Biochemist: The target is a RanBD1 domain-containing protein from Oomycota, possibly just one domain of it: SDSPDDDCVFDAEKAKVFEFKKDEKRWADKGLHPLKVLVNKDSKKARILVRNEIGKIVLNSSLYKGMSIKAHETKGKKTGVIVSLQVDGAMTQYLLKVNAAKVDEFTKALEKAAASS

The starting binder is a nanobody, numbered sequentially rather than by an antibody scheme: EVQLQASGGGLVQAGGSLRLSCAASRSNVPIYAMGWYRQAPGKQRELVASIEDFDDTEYPDSVKGRFAISRDNAENTVYLQMNSLKPEDTAVYYCNTVAINGQEFWGQGTQVTVSS

The two are predicted to dock like this:
């Protein structure tokens, strides 16, 4: 595992990752990949980790206290969350879509992990 | 704005098959679902098939087992395979997309006519 010093507090086998491109006012599709929320066992700092099928980092960003975690709904169905994350020195919006059955668990894990950061 | 181009309609005899396709242009907003609806003269537009990001599909009982929706993730294209067609399947078939913000976009429609 690439996280021996971390507790995995949420795991989705498949998540669709979209990154908002502010200059183009569009959501860029970063693909369908496993997603984990990890909390360091010692520091309690938390992060979201997304790797593609060959292990390359798609998203690896720290959570922080006070971050906005907004459940996203389409036609009354929860489909994921919108978060702002620091990536390459800039705050960037991400839409992280997971199966509807996991959205509440995902939201709660993010809120708890962000509060401990 | 999403532009939708549907094709594959036509005249077919009862018991026959048709395959509809619908290509969606690139969207600035992620697409939540794609689907097919139909409208026969004097009737309301009704859902025929839909498909979501994680391959959840939905069909009304009237077509279940006879119609199959699928999509090509790389091309933003959705397909409707229609088998065992009946005269009551005669309608204009419309494809649509539903964006994550709930906005819907519709194609022009393609006529399917099933003769007895």
């Amino acid at each position: 595992s690439d996280s021996p010093d971390d507790d995995c507090v949420f795991d989705a086998e498949k998540a669709k990752v979209f990154e908002f491109k502010k200059d183009e006012k569009r959501w860029a599709d970063k693909g369908l990949h496993p997603l984990k929320v990890l909390v360091n066992k010692d520091s309690k700092k938390a992060r979201i980790l997304v790797r593609n099928e060959i292990g390359k980092i798609v998203l690896n960003s720290s959570l922080y206290k006070g971050m906005s975690i907004k459940a996203h709904e389409t036609k009354g169905k929860k489909t994921g969350v919108i978060v702002s994350l620091q990536v390459d020195g800039a705050m960037t919006q991400y839409l992280l879509k997971v199966n509807a059955a996991k959205v509440d668990e995902f939201t709660k894990a993010l809120e708890k992990a962000a509060a401990s950061s | 704005e999403v532009q939708l181009q549907a094709s594959g309609g036509g005249l077919v005899q009862a018991g026959g098959s048709l395959r509809l396709s619908c290509a969606a242009s690139r969207s600035n907003v992620p697409i939540y679902a794609m689907g097919w609806y139909r409208q026969a003269p004097g009737k309301q537009r009704e859902l025929v098939a839909s498909i979501e990001d994680f391959d959840d599909t939905e069909y009304p009982d009237s077509v279940k087992g006879r119609f199959a929706i699928s999509r090509d993730n790389a091309e933003n294209t959705v397909y409707l395979q229609m088998n065992s067609l009946k005269p009551e399947d005669t309608a204009v078939y419309y494809c649509n997309t539903v964006a994550i913000n709930g906005q819907e976009f519709w194609g022009q429609g393609t006529q399917v006519t099933v003769s007895s």

What is the site like?

Structural biologist: It is mostly beta strands, with lysines alongside hydrophobic residues such as Phe18, Trp27 and Leu95. All three of the nanobody's CDR loops reach it. The structures and the outcomes judged from their interfaces are computed, not measured.

Biochemist: What happens with p.Glu52Gln/p.Phe54Asp/p.Gly102Asp?

Structural biologist: This mutant comes out behind the start in the prediction. In CDR2, Glu52 originally pairs with target Lys77, while Phe54 lies against a patch including target Lys14, Leu32 and Val98. CDR3's Gly102 only grazes the surface. Losing a salt bridge and a hydrophobic group could hurt, but the mutant cannot be placed reliably.

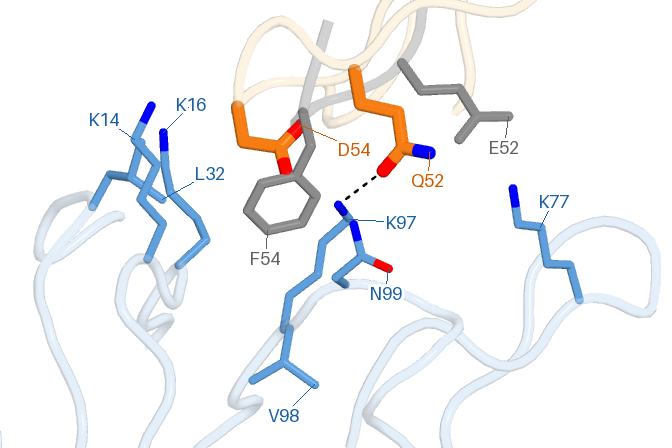
The p.Glu52Gln/p.Phe54Asp edits near target Lys77, Leu32 and Val98, with old side chains gray, new ones orange and target residues blue. Throughout, dashed lines are the polar contacts of just the one model drawn; the discussion ignores those that don't recur across predictions.

Biochemist: And p.Tyr32His/p.Asn101Phe?

Structural biologist: It is expected to be a stronger binder and becomes the working design, on which further edits build. In CDR1, His32 retains tyrosine's packing against target Thr74 and Thr79 and adds hydrogen bonding to Lys97. In CDR3, Asn101 hardly reaches the target, whereas Phe101 meets its Trp27, His72, Ile82 and Leu95. A ring suits that largely hydrophobic surface, though either edit could supply the gain.

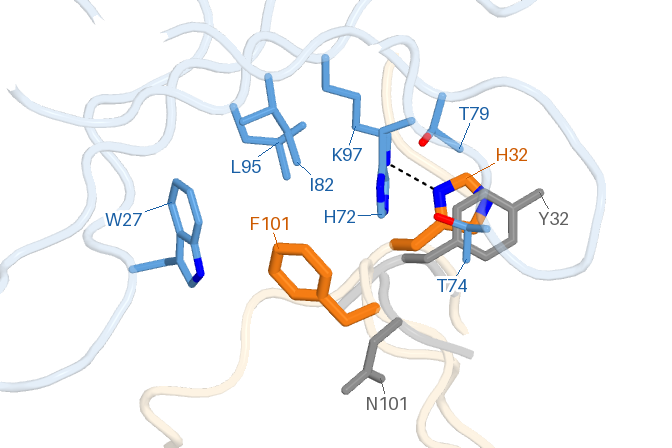
The p.Tyr32His/p.Asn101Phe edits with target Trp27, His72, Thr74 and Lys97.

Biochemist: How does p.Asp53Gln/p.Ala99Gln/p.Ile100Gln compare?

Structural biologist: It is inferior by the score. Neutral Gln53 gives up aspartate's salt bridges to target Lys16 and Lys97, a plausible cost. Binder residue 99 stays peripheral, and Gln100 keeps the backbone hydrogen bonds to target His72 and Thr74 while adding a bond to Lys97.

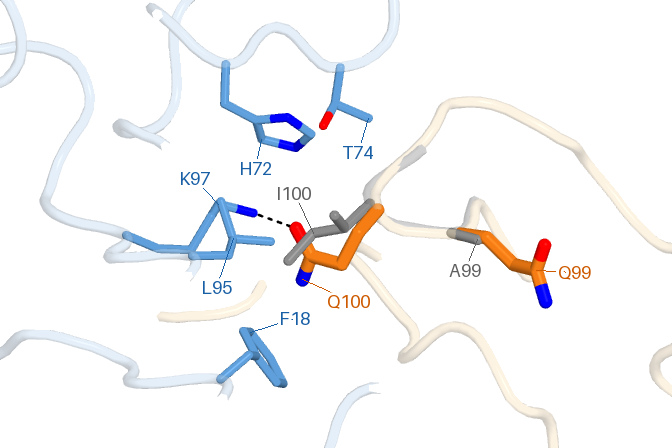
The p.Ala99Gln/p.Ile100Gln edits beside target His72, Thr74 and Lys97.

Biochemist: What about p.Pro30Asn?

Structural biologist: The prediction puts it ahead, so it joins the working design. In CDR1, Pro30 rests on target Phe18 and Trp27. Asparagine keeps the Phe18 contact and hydrogen-bonds to Trp27's backbone. Proline cannot donate such a bond, which may explain the gain despite some lost contacts elsewhere.

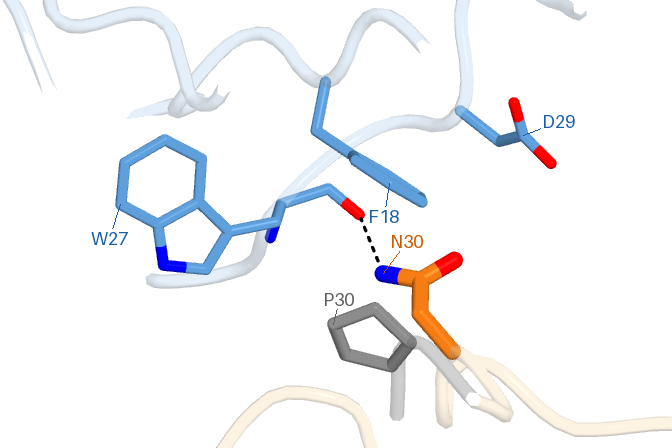
The p.Pro30Asn edit with target Phe18, Trp27 and Asp29.

Biochemist: And p.Phe54Met/p.Ile100Leu/p.Phe101Asn?

Structural biologist: That is expected to be a much weaker binder. Met54 covers less of its patch, and Leu100 gains packing but loses the backbone bond to target His72. Asn101 abandons the ring's contacts with target Trp27, His72 and Ile82. The blame cannot be divided among them.

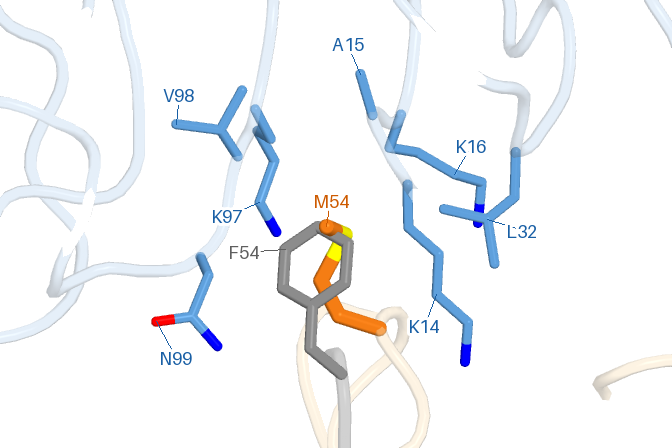
The p.Phe54Met edit near target Lys14, Leu32 and Val98.

Biochemist: What does p.Ile100Val do?

Structural biologist: By the score, it is inferior. Valine preserves the packing against target Phe18 and the backbone bonds to His72 and Thr74, and even adds packing against His72. The contacts don't explain this loss.

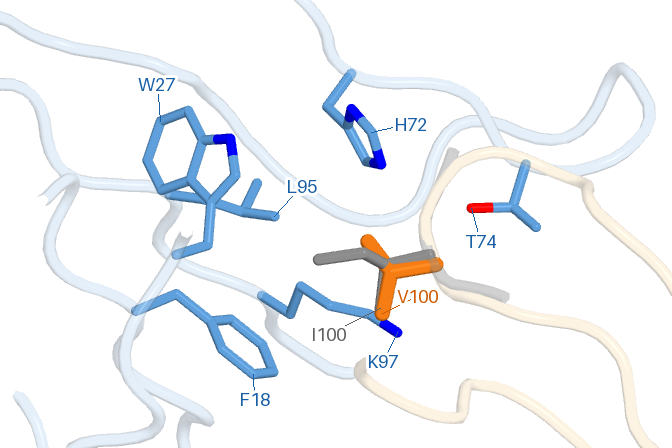
The p.Ile100Val edit with target Phe18, His72 and Thr74.

Biochemist: How about p.Ile100Tyr/p.Phe101Pro/p.Gly102Asn?

Structural biologist: It falls far behind in the prediction, with no trustworthy pose. This CDR3 stretch normally supplies backbone bonds and the ring against target Trp27. Adding proline and removing flexible glycine might distort it, but that is conjecture.

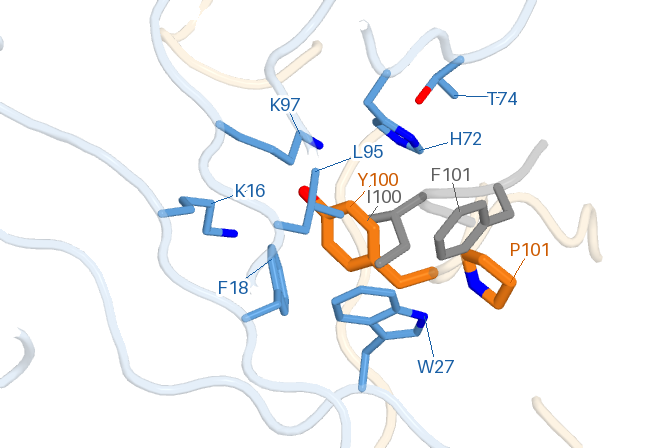
The p.Ile100Tyr/p.Phe101Pro edits, laid onto the earlier pose, near target Phe18, Trp27 and His72.

Biochemist: And p.Asn28Arg/p.Asn30Ser/p.Phe101Ser?

Structural biologist: This mutant is far inferior by the score. Unlike the unengaged Asn28, Arg28 pairs with target Glu24, but it also approaches the target's positive Arg26. Ser30 preserves asparagine's contacts, while Ser101 has no lasting contact. Charge repulsion and the missing ring are both suspects.

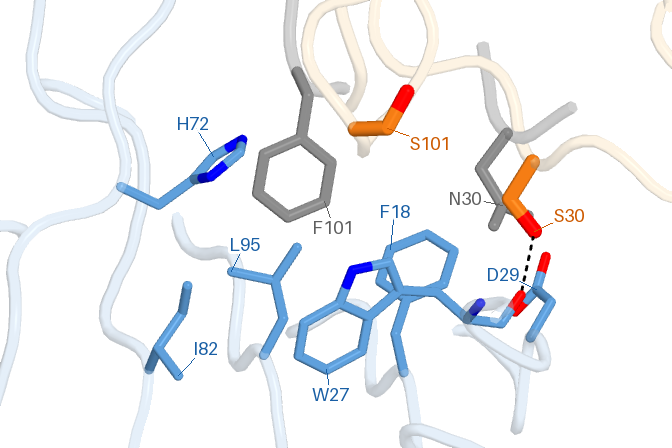
The p.Asn30Ser/p.Phe101Ser edits beside target Phe18, Trp27 and His72.

Biochemist: What about p.Phe101Val by itself?

Structural biologist: A weaker binder is expected. Valine only brushes target Trp27, where phenylalanine lies against Trp27, His72 and Ile82. This isolated edit suggests that being hydrophobic is not enough: the ring's reach and flat face probably matter.

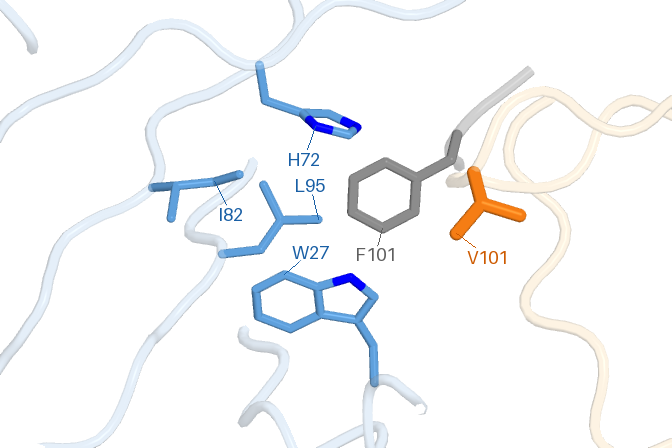
The p.Phe101Val edit with target Trp27, His72 and Ile82.

Biochemist: How does p.Ala33Ser/p.Phe54Leu/p.Asp56Ser fare?

Structural biologist: It is superior by the score, and all three edits enter the working design. Leu54 covers less than phenylalanine but holds target Lys14, Leu32, Lys97 and Val98, where the lysines' hydrocarbon stems can offer nonpolar surface. Ser56 hydrogen-bonds to target Asn99, which Asp56 only skims. Residue 33 of the binder makes no stable contact either way. Binder Asp55 gains a salt bridge to target Lys14, while Asp53 loses its bridge to target Lys16. No single edit can take the credit.

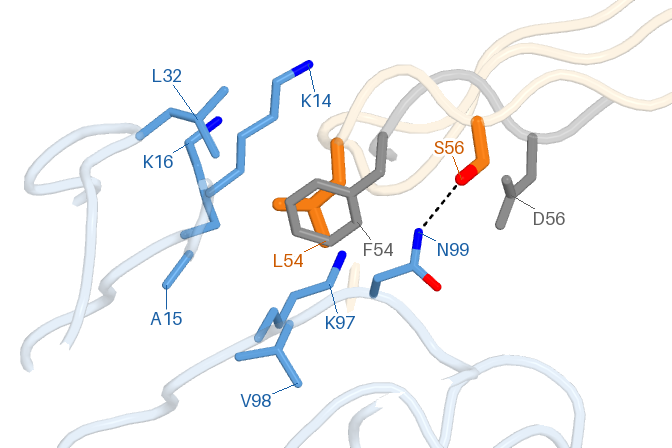
The p.Phe54Leu/p.Asp56Ser edits near target Lys14, Leu32 and Asn99.

Biochemist: And p.Ser56Arg?

Structural biologist: In the prediction it comes out far behind. The hydrogen bond to target Asn99 disappears, arginine finds no steady partner, and the binder shifts. A long, positive side chain probably fits poorly near so many lysines.

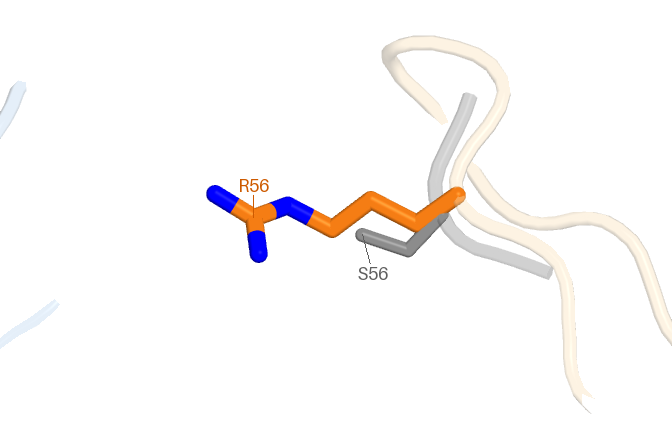
The p.Ser56Arg edit, with the old binder laid onto the new pose.

Biochemist: What about p.Leu54Gln/p.Val98Gln?

Structural biologist: It is expected to be a far weaker binder. Gln54 bonds to the backbone of target Lys97 but loses packing against that residue and Leu32. Binder Gln98 rests on target Lys75 as valine does, and target Lys77 switches partners from binder Glu52 to Glu58. A polar amide on the nonpolar patch may be the cost.

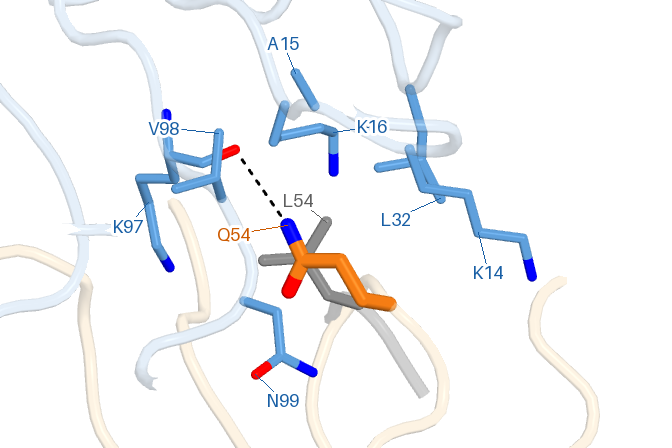
The p.Leu54Gln edit with target Leu32, Lys97 and Val98.

Biochemist: And p.Ile100Asn?

Structural biologist: That comes out behind in the prediction. Asparagine keeps isoleucine's contacts, adds packing against target Leu95 and Lys97, and hydrogen-bonds to Lys97. More contacts need not help; perhaps stripping water from the amide costs more than they repay.

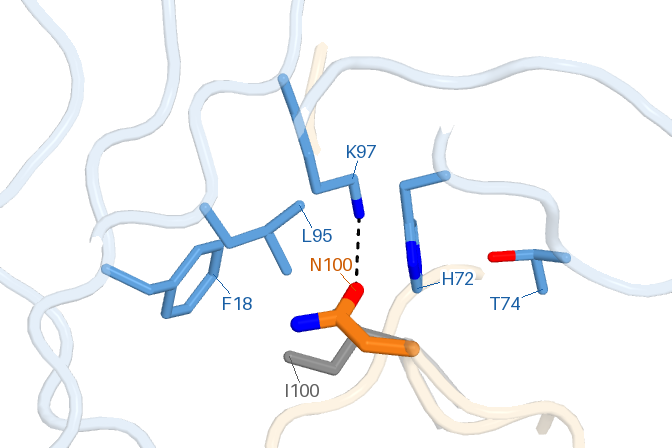
The p.Ile100Asn edit beside target Phe18, Leu95 and Lys97.

Biochemist: How does p.Asn28Thr/p.Leu54Phe/p.Phe101Asn do?

Structural biologist: By the score, it is greatly inferior. Binder residue 28 stays unengaged. Phe54 regains its broader footprint, and the salt bridge to target Lys16 returns as the one to Lys14 goes. Asn101 loses target Trp27 and His72, a likely cost given the valine result there.

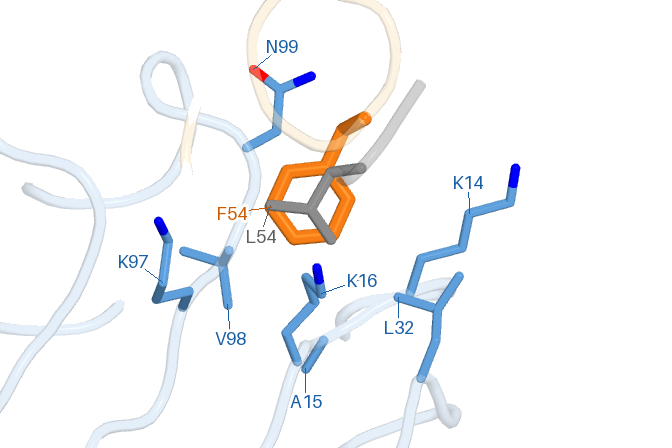
The p.Leu54Phe edit near target Lys14, Lys16 and Leu32.

Biochemist: What about p.Asn30Phe/p.His32Tyr/p.Ser56Asp?

Structural biologist: A much weaker binder is predicted. Phe30 spreads over more surface but lacks the bond to target Trp27's backbone, and Tyr32 loses the bond to target Lys97. Asp56 still bonds to target Asn99. Extra CDR1 packing may be a poor substitute for those hydrogen bonds.

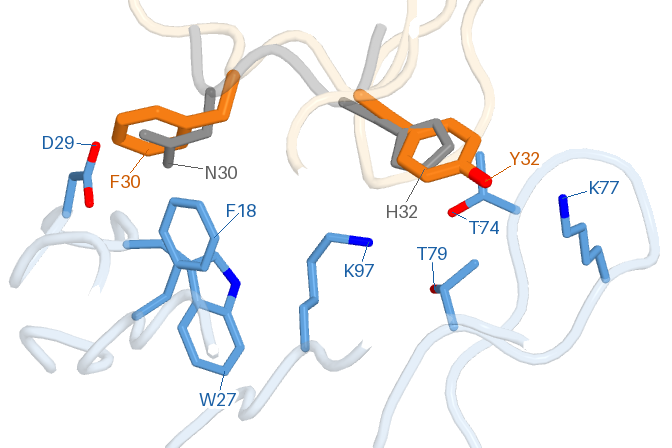
The p.Asn30Phe/p.His32Tyr edits with target Trp27, Thr74 and Lys97.

Biochemist: And p.Ile100Phe/p.Glu104Arg?

Structural biologist: It lands far behind in the prediction, and its placement is uncertain. In CDR3, Glu104 normally pairs with target Lys75, so arginine could turn attraction into repulsion. Phe100 might also crowd isoleucine's spot against target Phe18.

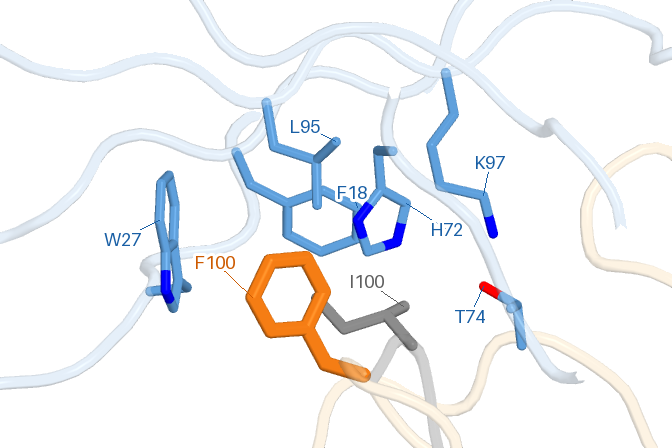
The p.Ile100Phe edit, laid onto the earlier pose, near target Phe18, His72 and Thr74.

Biochemist: What happens with p.Ser56Arg/p.Ile100Asn/p.Phe101Leu?

Structural biologist: The mutant is far inferior by the score. Arg56 loses target Asn99 and sits near the target's positive Lys77. Asn100 trades target Phe18 for Lys97, and Leu101 loses target Trp27 and scarcely reaches His72. The first two edits each lose alone, so leucine's share is unclear.

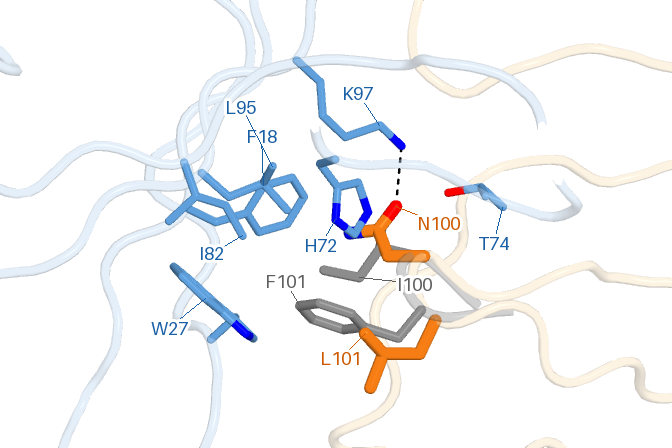
The p.Ile100Asn/p.Phe101Leu edits with target Phe18, Trp27, His72 and Lys97.

Biochemist: Which design is best overall?

Structural biologist: The one carrying p.Pro30Asn/p.Tyr32His/p.Ala33Ser/p.Phe54Leu/p.Asp56Ser/p.Asn101Phe. It comes out far ahead of the start, with a confidently predicted interface: EVQLQASGGGLVQAGGSLRLSCAASRSNVNIHSMGWYRQAPGKQRELVASIEDLDSTEYPDSVKGRFAISRDNAENTVYLQMNSLKPEDTAVYYCNTVAIFGQEFWGQGTQVTVSS

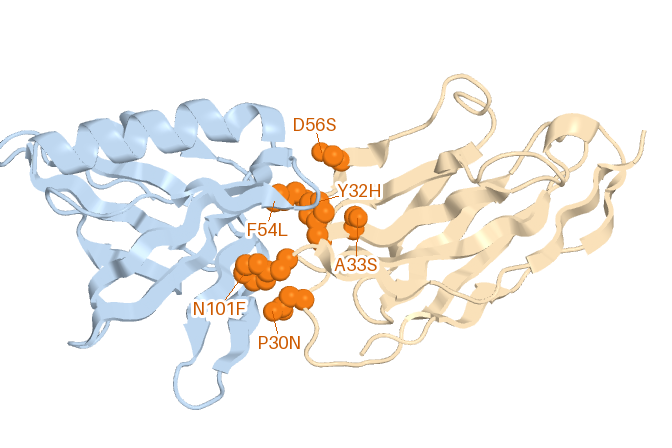
The whole final complex, with the target pale blue, the binder pale orange and side chains that differ from the start as orange spheres.

Biochemist: So what does this target want from a binder?

Structural biologist: In CDR3, the predictions favor an aromatic Phe101 against target Trp27 and His72, beside Ile100, which touches target Phe18 and bonds through its backbone to His72 and Thr74. In CDR1, they favor hydrogen-bonding side chains: Asn30 for target Trp27's backbone and His32 for target Lys97. In CDR2, they favor hydrophobic Leu54 on the target's Leu32 and Val98 patch, and small, polar Ser56 by target Asn99. His32, Leu54 and Ser56 enter alongside other edits, so their individual benefits are less certain.

Acidic Glu52, Asp53, Asp55 and Glu104 complete the interface, pairing with target Lys77, Lys97, Lys14 and Lys75 respectively. The predictions argue against shrinking binder residue 101, making 100 smaller or polar, and putting arginine at 56. On the weaker evidence of combined edits, they also discourage polar side chains at 54 and the loss of acids that face target lysines.